# Reading a nanobody interface with a rhodanese domain

The target is a rhodanese domain-containing protein: MSRIDRVLEAARRRYRRLAADQVPEAARRGAVLVDIRPQAQRAREGEVPGALVIERNVLEWRCDPTSDARLPQAVDDDVEWVILCSEGYTSSLAAASLLDLGLHRATDVVGGYRALAAGGVLAELGGAVGG

The starting binder is a nanobody: DVQLVESGGGLVQAGGSLRLSCAASGFTISYSVMYWGRQAPGKGREWVSGIQTKFGDILYASSVKGRFTISRDNAKNTLYLQMNNLKPEDTALYYCAKGIGQKRARNPLYAMDYWGQGTQVTVSS

Predicted starting complex, target first:
Amino acid sequence: MSRIDRVLEAARRRYRRLAADQVPEAARRGAVLVDIRPQAQRAREGEVPGALVIERNVLEWRCDPTSDARLPQAVDDDVEWVILCSEGYTSSLAAASLLDLGLHRATDVVGGYRALAAGGVLAELGGAVGG
Amino acid sequence: DVQLVESGGGLVQAGGSLRLSCAASGFTISYSVMYWGRQAPGKGREWVSGIQTKFGDILYASSVKGRFTISRDNAKNTLYLQMNNLKPEDTALYYCAKGIGQKRARNPLYAMDYWGQGTQVTVSS
Repeated sequence: MSRIDRVLEAARRRYRRLAADQVPEAARRGAVLVDIRPQAQRAREGEVPGALVIERNVLEWRCDPTSDARLPQAVDDDVEWVILCSEGYTSSLAAASLLDLGLHRATDVVGGYRALAAGGVLAELGGAVGG
Repeated sequence: DVQLVESGGGLVQAGGSLRLSCAASGFTISYSVMYWGRQAPGKGREWVSGIQTKFGDILYASSVKGRFTISRDNAKNTLYLQMNNLKPEDTALYYCAKGIGQKRARNPLYAMDYWGQGTQVTVSS
């Protein structure tokens, strides 16, 4: 097992991950979907309807309710942040970093964008994103 | 002195439109997260929309998405809410707020966002 795999396992023990088929209901209950993929990757793979695009390198400042750069959605520590990347690896590290800020409802998506696409879930997301 | 003064409320029939304004003084909105909130009779306060005035990121509550448009004019230090296709359930006192994004437990008055006194919107059926 690589060092990064151990770090991923440790991160994933801190919260409950969402399966791809759970994402539409999360959006309906008001979870904020966040796509951290770089623009080039999104262009190659496809967009996630209803997700905010926040690239990984600024994520913490955009989600931290005490940051001057926070999003309007970053209202308090109770926001449910659902982080997705392409395959569900770096999103687990990102979710853990948000947990470190006290954002106790941060989570990620098992299998990332590719699982959403393979499961036919993307079509359900276009009108489901809440505030 | 931080002040937020809302205007533009009134009585309107269902399906109608209103445009609310929030004039800010004592601070510059251009590097703030600003919100519109509302409070219907007998209910708690509810957020409606928010904007990160520098970066332009916008948030809407699901109940108003597609009908309301938040905007700002940083040069006039003013926040706006365009409300279209109004419904009786939109009846409320509407107020703007400056989001501080922090909670200060030892002094709850200073832990609250700055809020205006509000402008009444009444939508008749």

The site centres on a target loop running from Pro65 to Asp76, with Arg62 on a neighbouring helix. Every structure and outcome here is a computational prediction, and none comes from an assay.

Numbering is sequential along each chain and follows no antibody scheme. Each step makes one swap in the nanobody's binding loops (CDR1, CDR2 and CDR3) and is compared with the template, meaning the best design so far.

## The CDR1 and CDR2 surface

Q: What does an aromatic ring do in CDR2, with p.Leu59Phe?

A: The swap is predicted to impair binding severely. Leu59 rests against the target's Pro72, Gln73 and Gly131, whereas the phenylalanine variant cannot be placed reliably. Both side chains are hydrophobic, so the ring's size or shape may be the difficulty. Leucine stays.

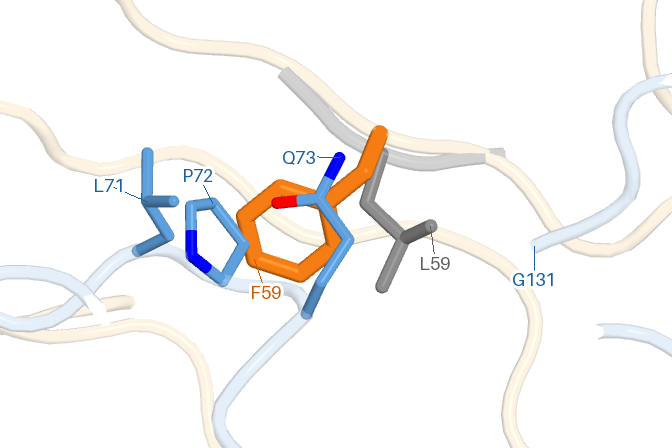
The p.Leu59Phe variant is overlaid on the earlier pose, with the old side chain gray, the new one orange, and target Leu71, Pro72, Gln73 and Gly131 blue. In every panel, a dashed line is a polar contact in that particular model; the description keeps to bonds found in a majority of the models.

Q: How does trimming a CDR1 side chain fare, with p.Tyr35Ala?

A: It is computed to be strongly unfavorable. Tyr35 hydrogen-bonds to target Arg70 and to the backbone of target Pro72, and also packs against that proline. Alanine has neither the hydroxyl nor the ring, which plausibly explains why no dependable complex emerges. The template keeps tyrosine.

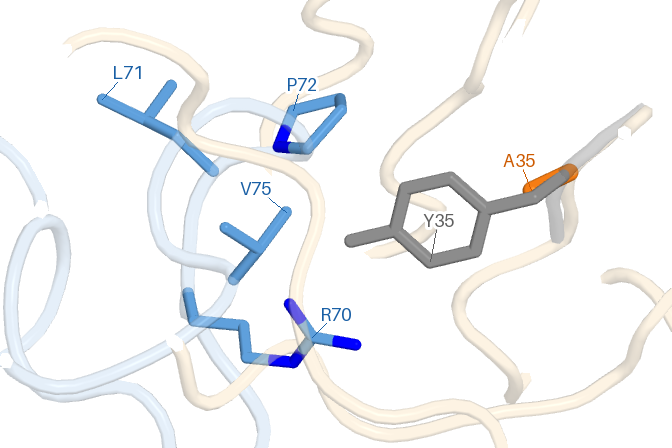
An overlay on the earlier pose shows p.Tyr35Ala beside target Arg70, Leu71, Pro72 and Val75.

Q: And a smaller, polar residue in CDR2, with p.Leu59Thr?

A: This is predicted to be deleterious, though less so than phenylalanine. The variant's placement is uncertain, but threonine may cover target Pro72, Gln73 and Gly131 less well than leucine does. Together, the two swaps suggest a position that suits a medium aliphatic chain, and Leu59 remains.

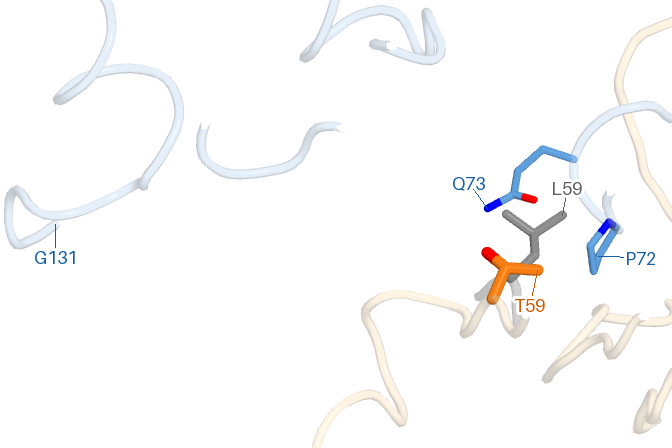
Target Pro72, Gln73 and Gly131 are drawn around p.Leu59Thr.

## The CDR3 loop

Q: What follows when a CDR3 glycine gains a charged side chain, in p.Gly101Lys?

A: The swap is predicted to improve binding. Gly101 only grazes target Pro65 and Arg70, while lysine lies against target Asp68 and forms a salt bridge with it. Pairing opposite charges appears to outweigh the loss of packing between binder Gln52 and target Pro72. Lys101 enters the template.

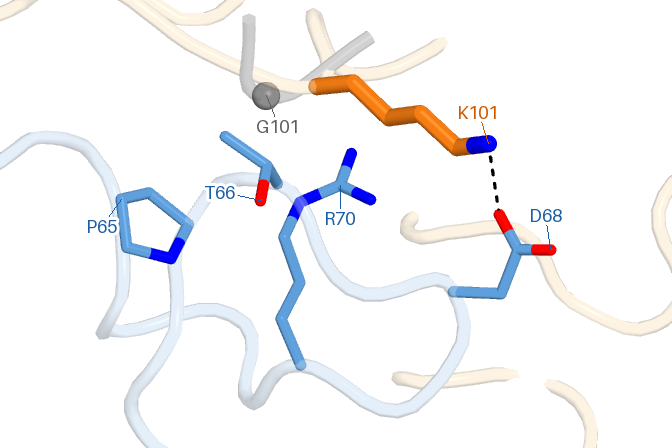
The p.Gly101Lys swap appears with target Pro65, Thr66, Disp68 and Arg70.

Q: Next door, what comes of exchanging a hydrophobic residue for a small polar one, in p.Ile100Ser?

A: This step is computed to be favorable, and Ser100 is carried forward. Either residue hydrogen-bonds to target Arg70 through its backbone, so the local contact does not explain the gain. Farther along, binder Lys103 acquires a backbone-to-backbone hydrogen bond with target Asp77, perhaps because serine lets the loop settle differently.

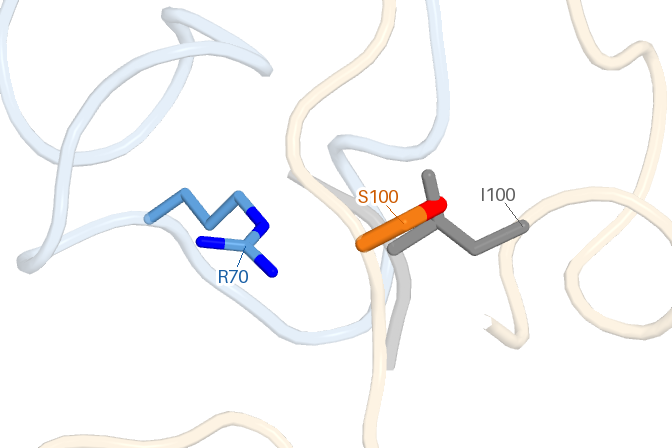
Target Arg70 is shown next to p.Ile100Ser.

## Across the three binding loops

Q: How does a different aromatic residue behave in CDR1, with p.Tyr35Trp?

A: It is predicted to be highly deleterious. In this template Tyr35 hydrogen-bonds to the backbone of target Pro72, and with tryptophan the binder has no convincing position. The larger ring system probably cannot reproduce that geometry. Taken with alanine, this suggests that tyrosine's particular size and hydroxyl matter, and it is retained.

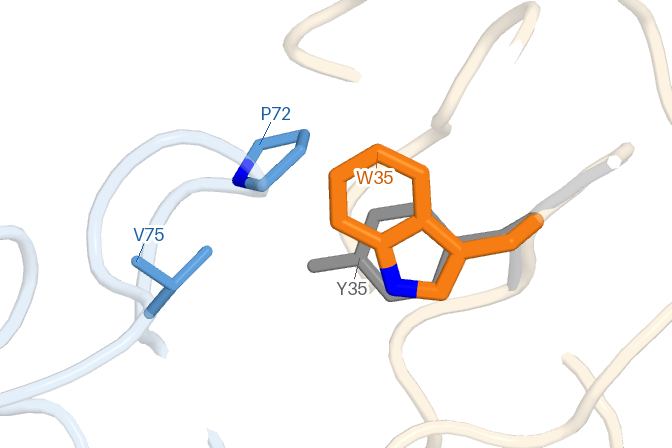
Here p.Tyr35Trp is superimposed on the earlier pose, with target Pro72 and Val75.

Q: What about tryptophan in CDR3, with p.Gln102Trp?

A: The swap is predicted to impair binding greatly and is dropped. Gln102 makes only glancing contact with target Pro65, Val75 and Asp76, yet its replacement leaves the complex poorly defined. Such light contacts do not explain the loss, although the bulky ring might crowd the interface or reshape the loop.

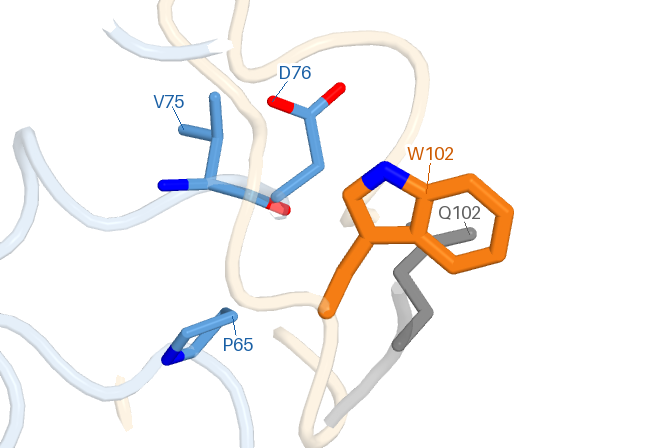
Set on the earlier pose, p.Gln102Trp is shown with target Pro65, Val75 and Asp76.

Q: What happens when a CDR1 residue keeps its shape but changes polarity, as in p.Val33Thr?

A: The result is computed to be very unfavorable. Val33 packs against target Arg70 and Pro72, and the threonine variant yields no trustworthy arrangement. Threonine replaces one methyl with a hydroxyl, which may have to shed water here without finding a bonding partner. Valine stays.

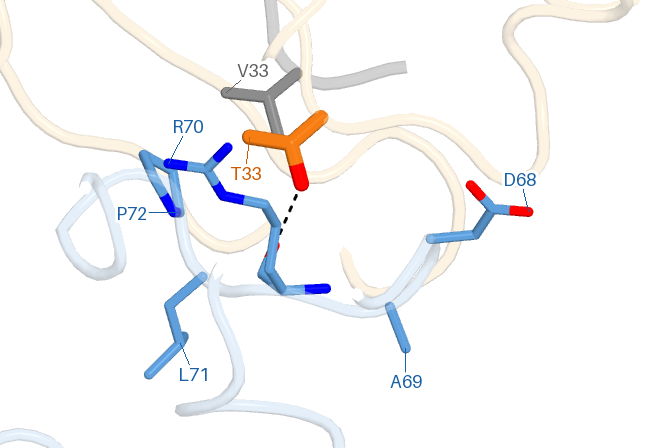
The view of p.Val33Thr includes target Asp68, Ala69, Arg70, Leu71 and Pro72.

Q: How does a hydrophobic residue compare with an acid in CDR2, in p.Asp57Leu?

A: Leucine is predicted to be severely deleterious. Asp57 forms a salt bridge with target Arg62 and leans on target Leu71. The variant cannot be positioned with confidence, possibly because leucine gives up the charge pair without supplying enough in return. The template is unchanged.

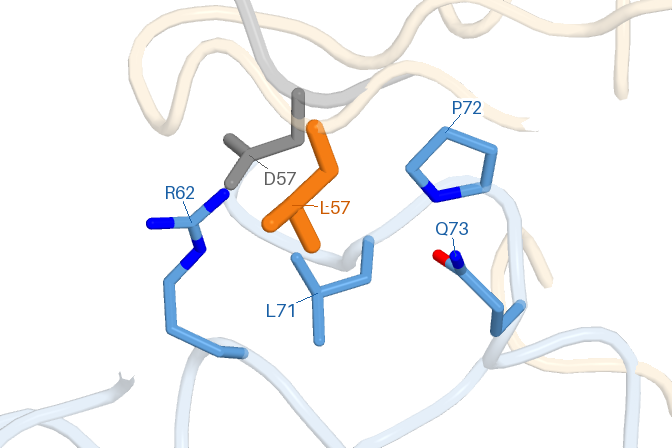
The earlier pose carries p.Asp57Leu, drawn with target Arg62, Leu71, Pro72 and Gln73.

Q: With Ser100 now in CDR3, what is the effect of the reversal p.Lys101Gly?

A: It is predicted to impair binding. Lys101 packs against target Thr66 and pairs with target Asp68, whereas glycine merely brushes target Pro65, Thr66 and Arg70. The backbone bond between binder Lys103 and target Asp77 also disappears. Lysine is kept, having been preferred beside both isoleucine and serine, which supports a role for its salt bridge.

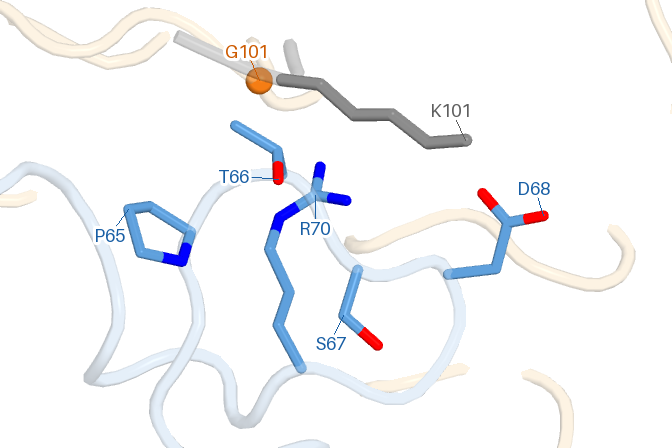
Target Pro65, Thr66, Ser67, Asp68 and Arg70 accompany p.Lys101Gly.

Q: What does a long, basic side chain do at a CDR2 glycine, with p.Gly50Arg?

A: This swap is computed to be sharply unfavorable. Gly50 sits just within reach of target Pro72, and the arginine variant has no reliable placement. There may be too little room for so large a side chain, since light contact need not mean open space. Glycine remains.

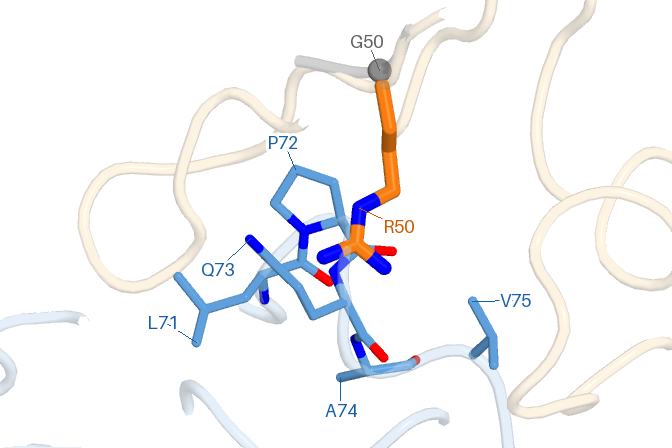
Overlaid on the earlier pose, p.Gly50Arg appears with the target stretch from Leu71 to Val75.

Q: What if the CDR2 aspartate becomes aromatic, with p.Asp57Tyr?

A: Tyrosine is predicted to be beneficial and joins the template. The salt bridge goes, but Tyr57 packs against target Arg62, keeps the contact with target Leu71 and reaches target Ile54. A broad ring can lie along an arginine and hydrophobic neighbours at once, which may be what leucine cannot offer.

Elsewhere, binder Ile58 gains a backbone hydrogen bond to target Gln73, and binder Arg104 settles against target Pro65 and Asp76. Backbone bonds from binder Lys103 to target Asp77 and from binder Ala105 to target Asp76 are lost, so the effects extend into CDR3.

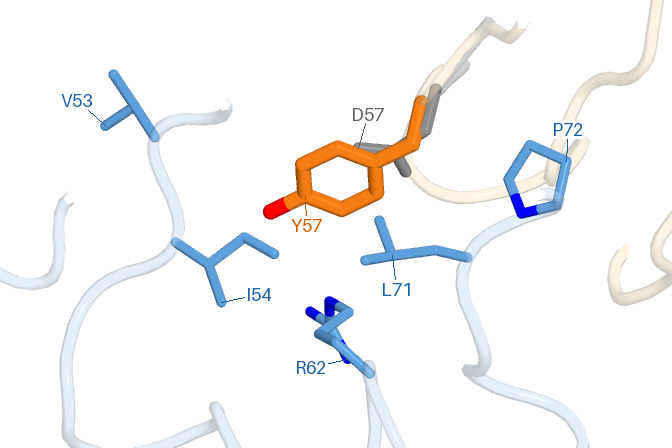
The p.Asp57Tyr swap is drawn among target Val53, Ile54, Arg62, Leu71 and Pro72.

## The middle of CDR3 and the edge of CDR2

Q: How does another positive charge in CDR3 fare, with p.Ala105Arg?

A: It is predicted to impair binding markedly, so alanine stays. Ala105 skims target Val75 and Asp76, while arginine skims target Asp76 and Asp78 without forming a salt bridge. Binder Lys103 regains its backbone bond to target Asp77, but binder Arg104 loses its packing against target Pro65 and Asp76, which may be the greater cost.

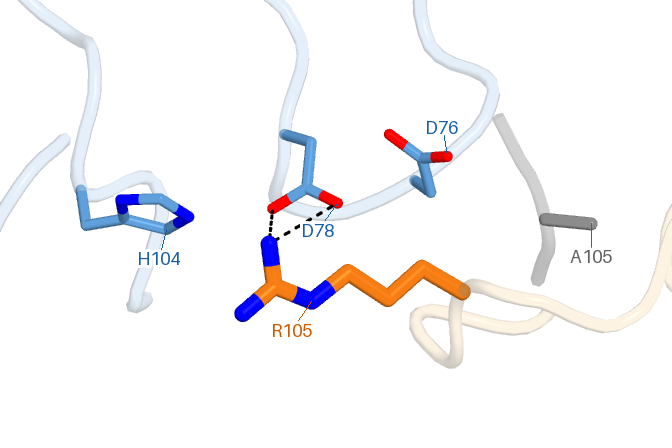
For p.Ala105Arg, the old binder is laid onto the new pose beside target Asp76, Asp78 and His104.

Q: And lysine at the same position, with p.Ala105Lys?

A: This too is computed to be strongly unfavorable and is set aside. Lysine likewise scarcely meets target Asp76 and Asp78. Binder Gly99 gains a backbone hydrogen bond to target Arg70, but binder Ile58 loses its bond to target Gln73, and binder Arg104 again loses its packing. Both long, basic residues seem to disturb their neighbour without engaging the nearby acids.

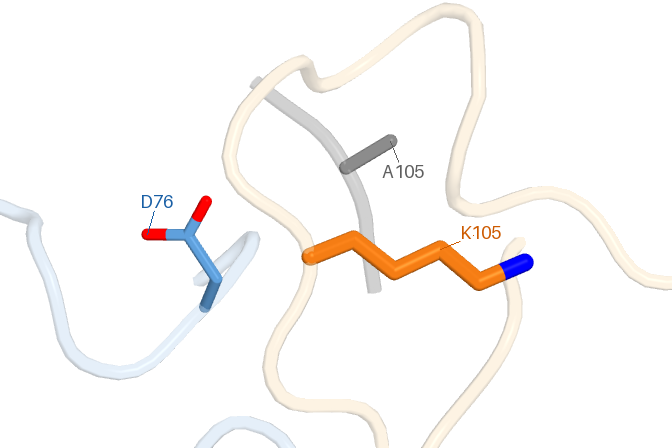
Target Asp76 is drawn alongside p.Ala105Lys.

Q: Back in CDR2, what does a more polar side chain bring, in p.Ile58Thr?

A: The swap is predicted to be roughly neutral, and the template keeps isoleucine. Both residues hydrogen-bond to target Gln73 through the backbone, which may explain the tolerance. Binder Arg106 also comes close to the like-charged target Arg105, with no evident net penalty.

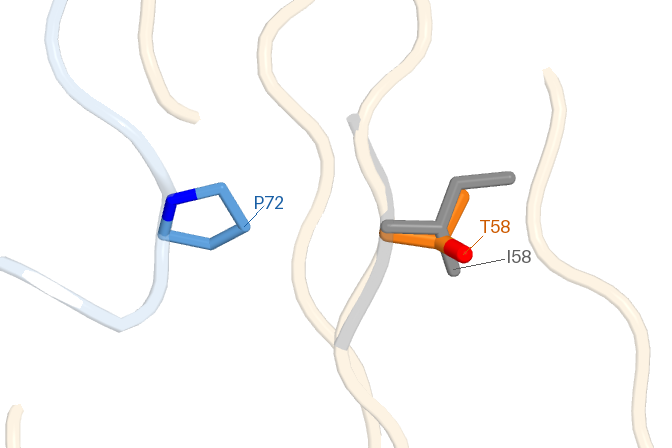
The close-up shows p.Ile58Thr with target Pro72.

Q: What comes of removing a CDR3 charge, with p.Arg106Gln?

A: This step is predicted to be deleterious, and arginine is retained. Arg106 lightly touches target Val75 and Asp76, whereas glutamine holds no consistent contact. Binder Lys103 and Ala105 gain backbone bonds to target Asp77 and Asp76, respectively, and binder Ala111 meets target Val75. However, binder Arg104 loses its packing against target Pro65 and Asp76. That loss, or weaker attraction to the acidic patch, may outweigh the additions.

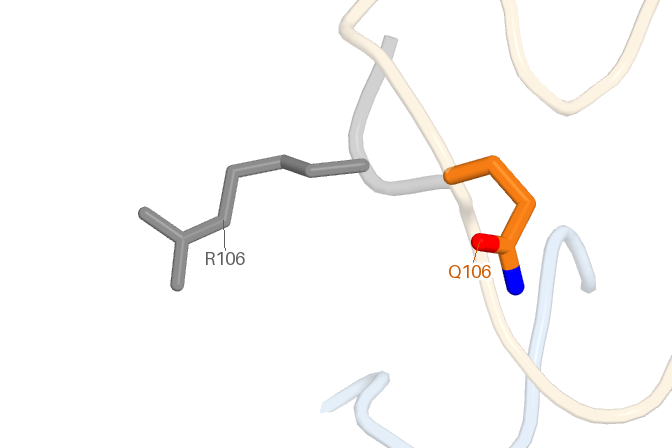
The old binder is superimposed on the new pose to show p.Arg106Gln, with no target residue near enough to draw.

## The interface as a whole

The best design of the series carries p.Asp57Tyr, p.Ile100Ser and p.Gly101Lys. It is predicted to bind far better than the starting nanobody, and its interface is modelled with confidence.

Its sequence is: DVQLVESGGGLVQAGGSLRLSCAASGFTISYSVMYWGRQAPGKGREWVSGIQTKFGYILYASSVKGRFTISRDNAKNTLYLQMNNLKPEDTALYYCAKGSKQKRARNPLYAMDYWGQGTQVTVSS

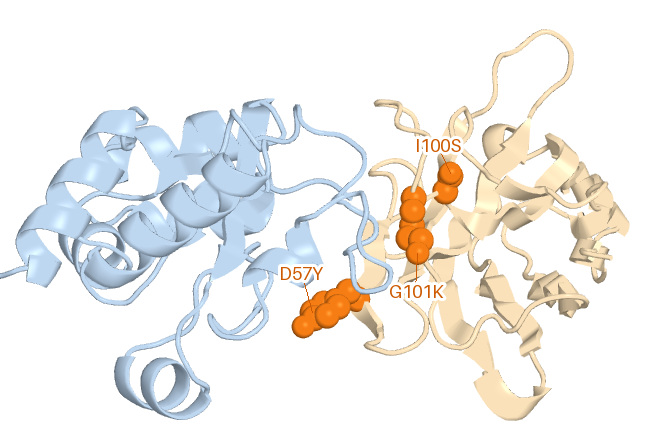
The whole complex shows the target in pale blue and the binder in pale orange, with side chains that differ from the start as orange spheres.

The predictions favor a close fit around target Pro72, supplied by a small hydrophobic Val33, a hydrogen-bonding Tyr35 and an aliphatic Leu59 on the binder, with glycine kept at position 50. Beside this core, they favor an aromatic Tyr57 spanning target Ile54, Arg62 and Leu71. Binder Tyr31, Gln52 and Phe55 add contacts around target Asp68 and Ala69, although no swap tests them.

In CDR3, the predictions favor a small, polar Ser100 and a positive Lys101 facing target Asp68. They also favor keeping binder Ala105 and Arg106, apparently because these let binder Arg104 lie against target Pro65 and Asp76. Binder position 58 bonds through its backbone and accepts either isoleucine or threonine.

The changes to avoid, on these predictions, are resizing the side chains around target Pro72 or making them more polar, placing leucine at binder position 57 or tryptophan at 102, and adding a long, basic residue at 105, where it finds no salt-bridge partner.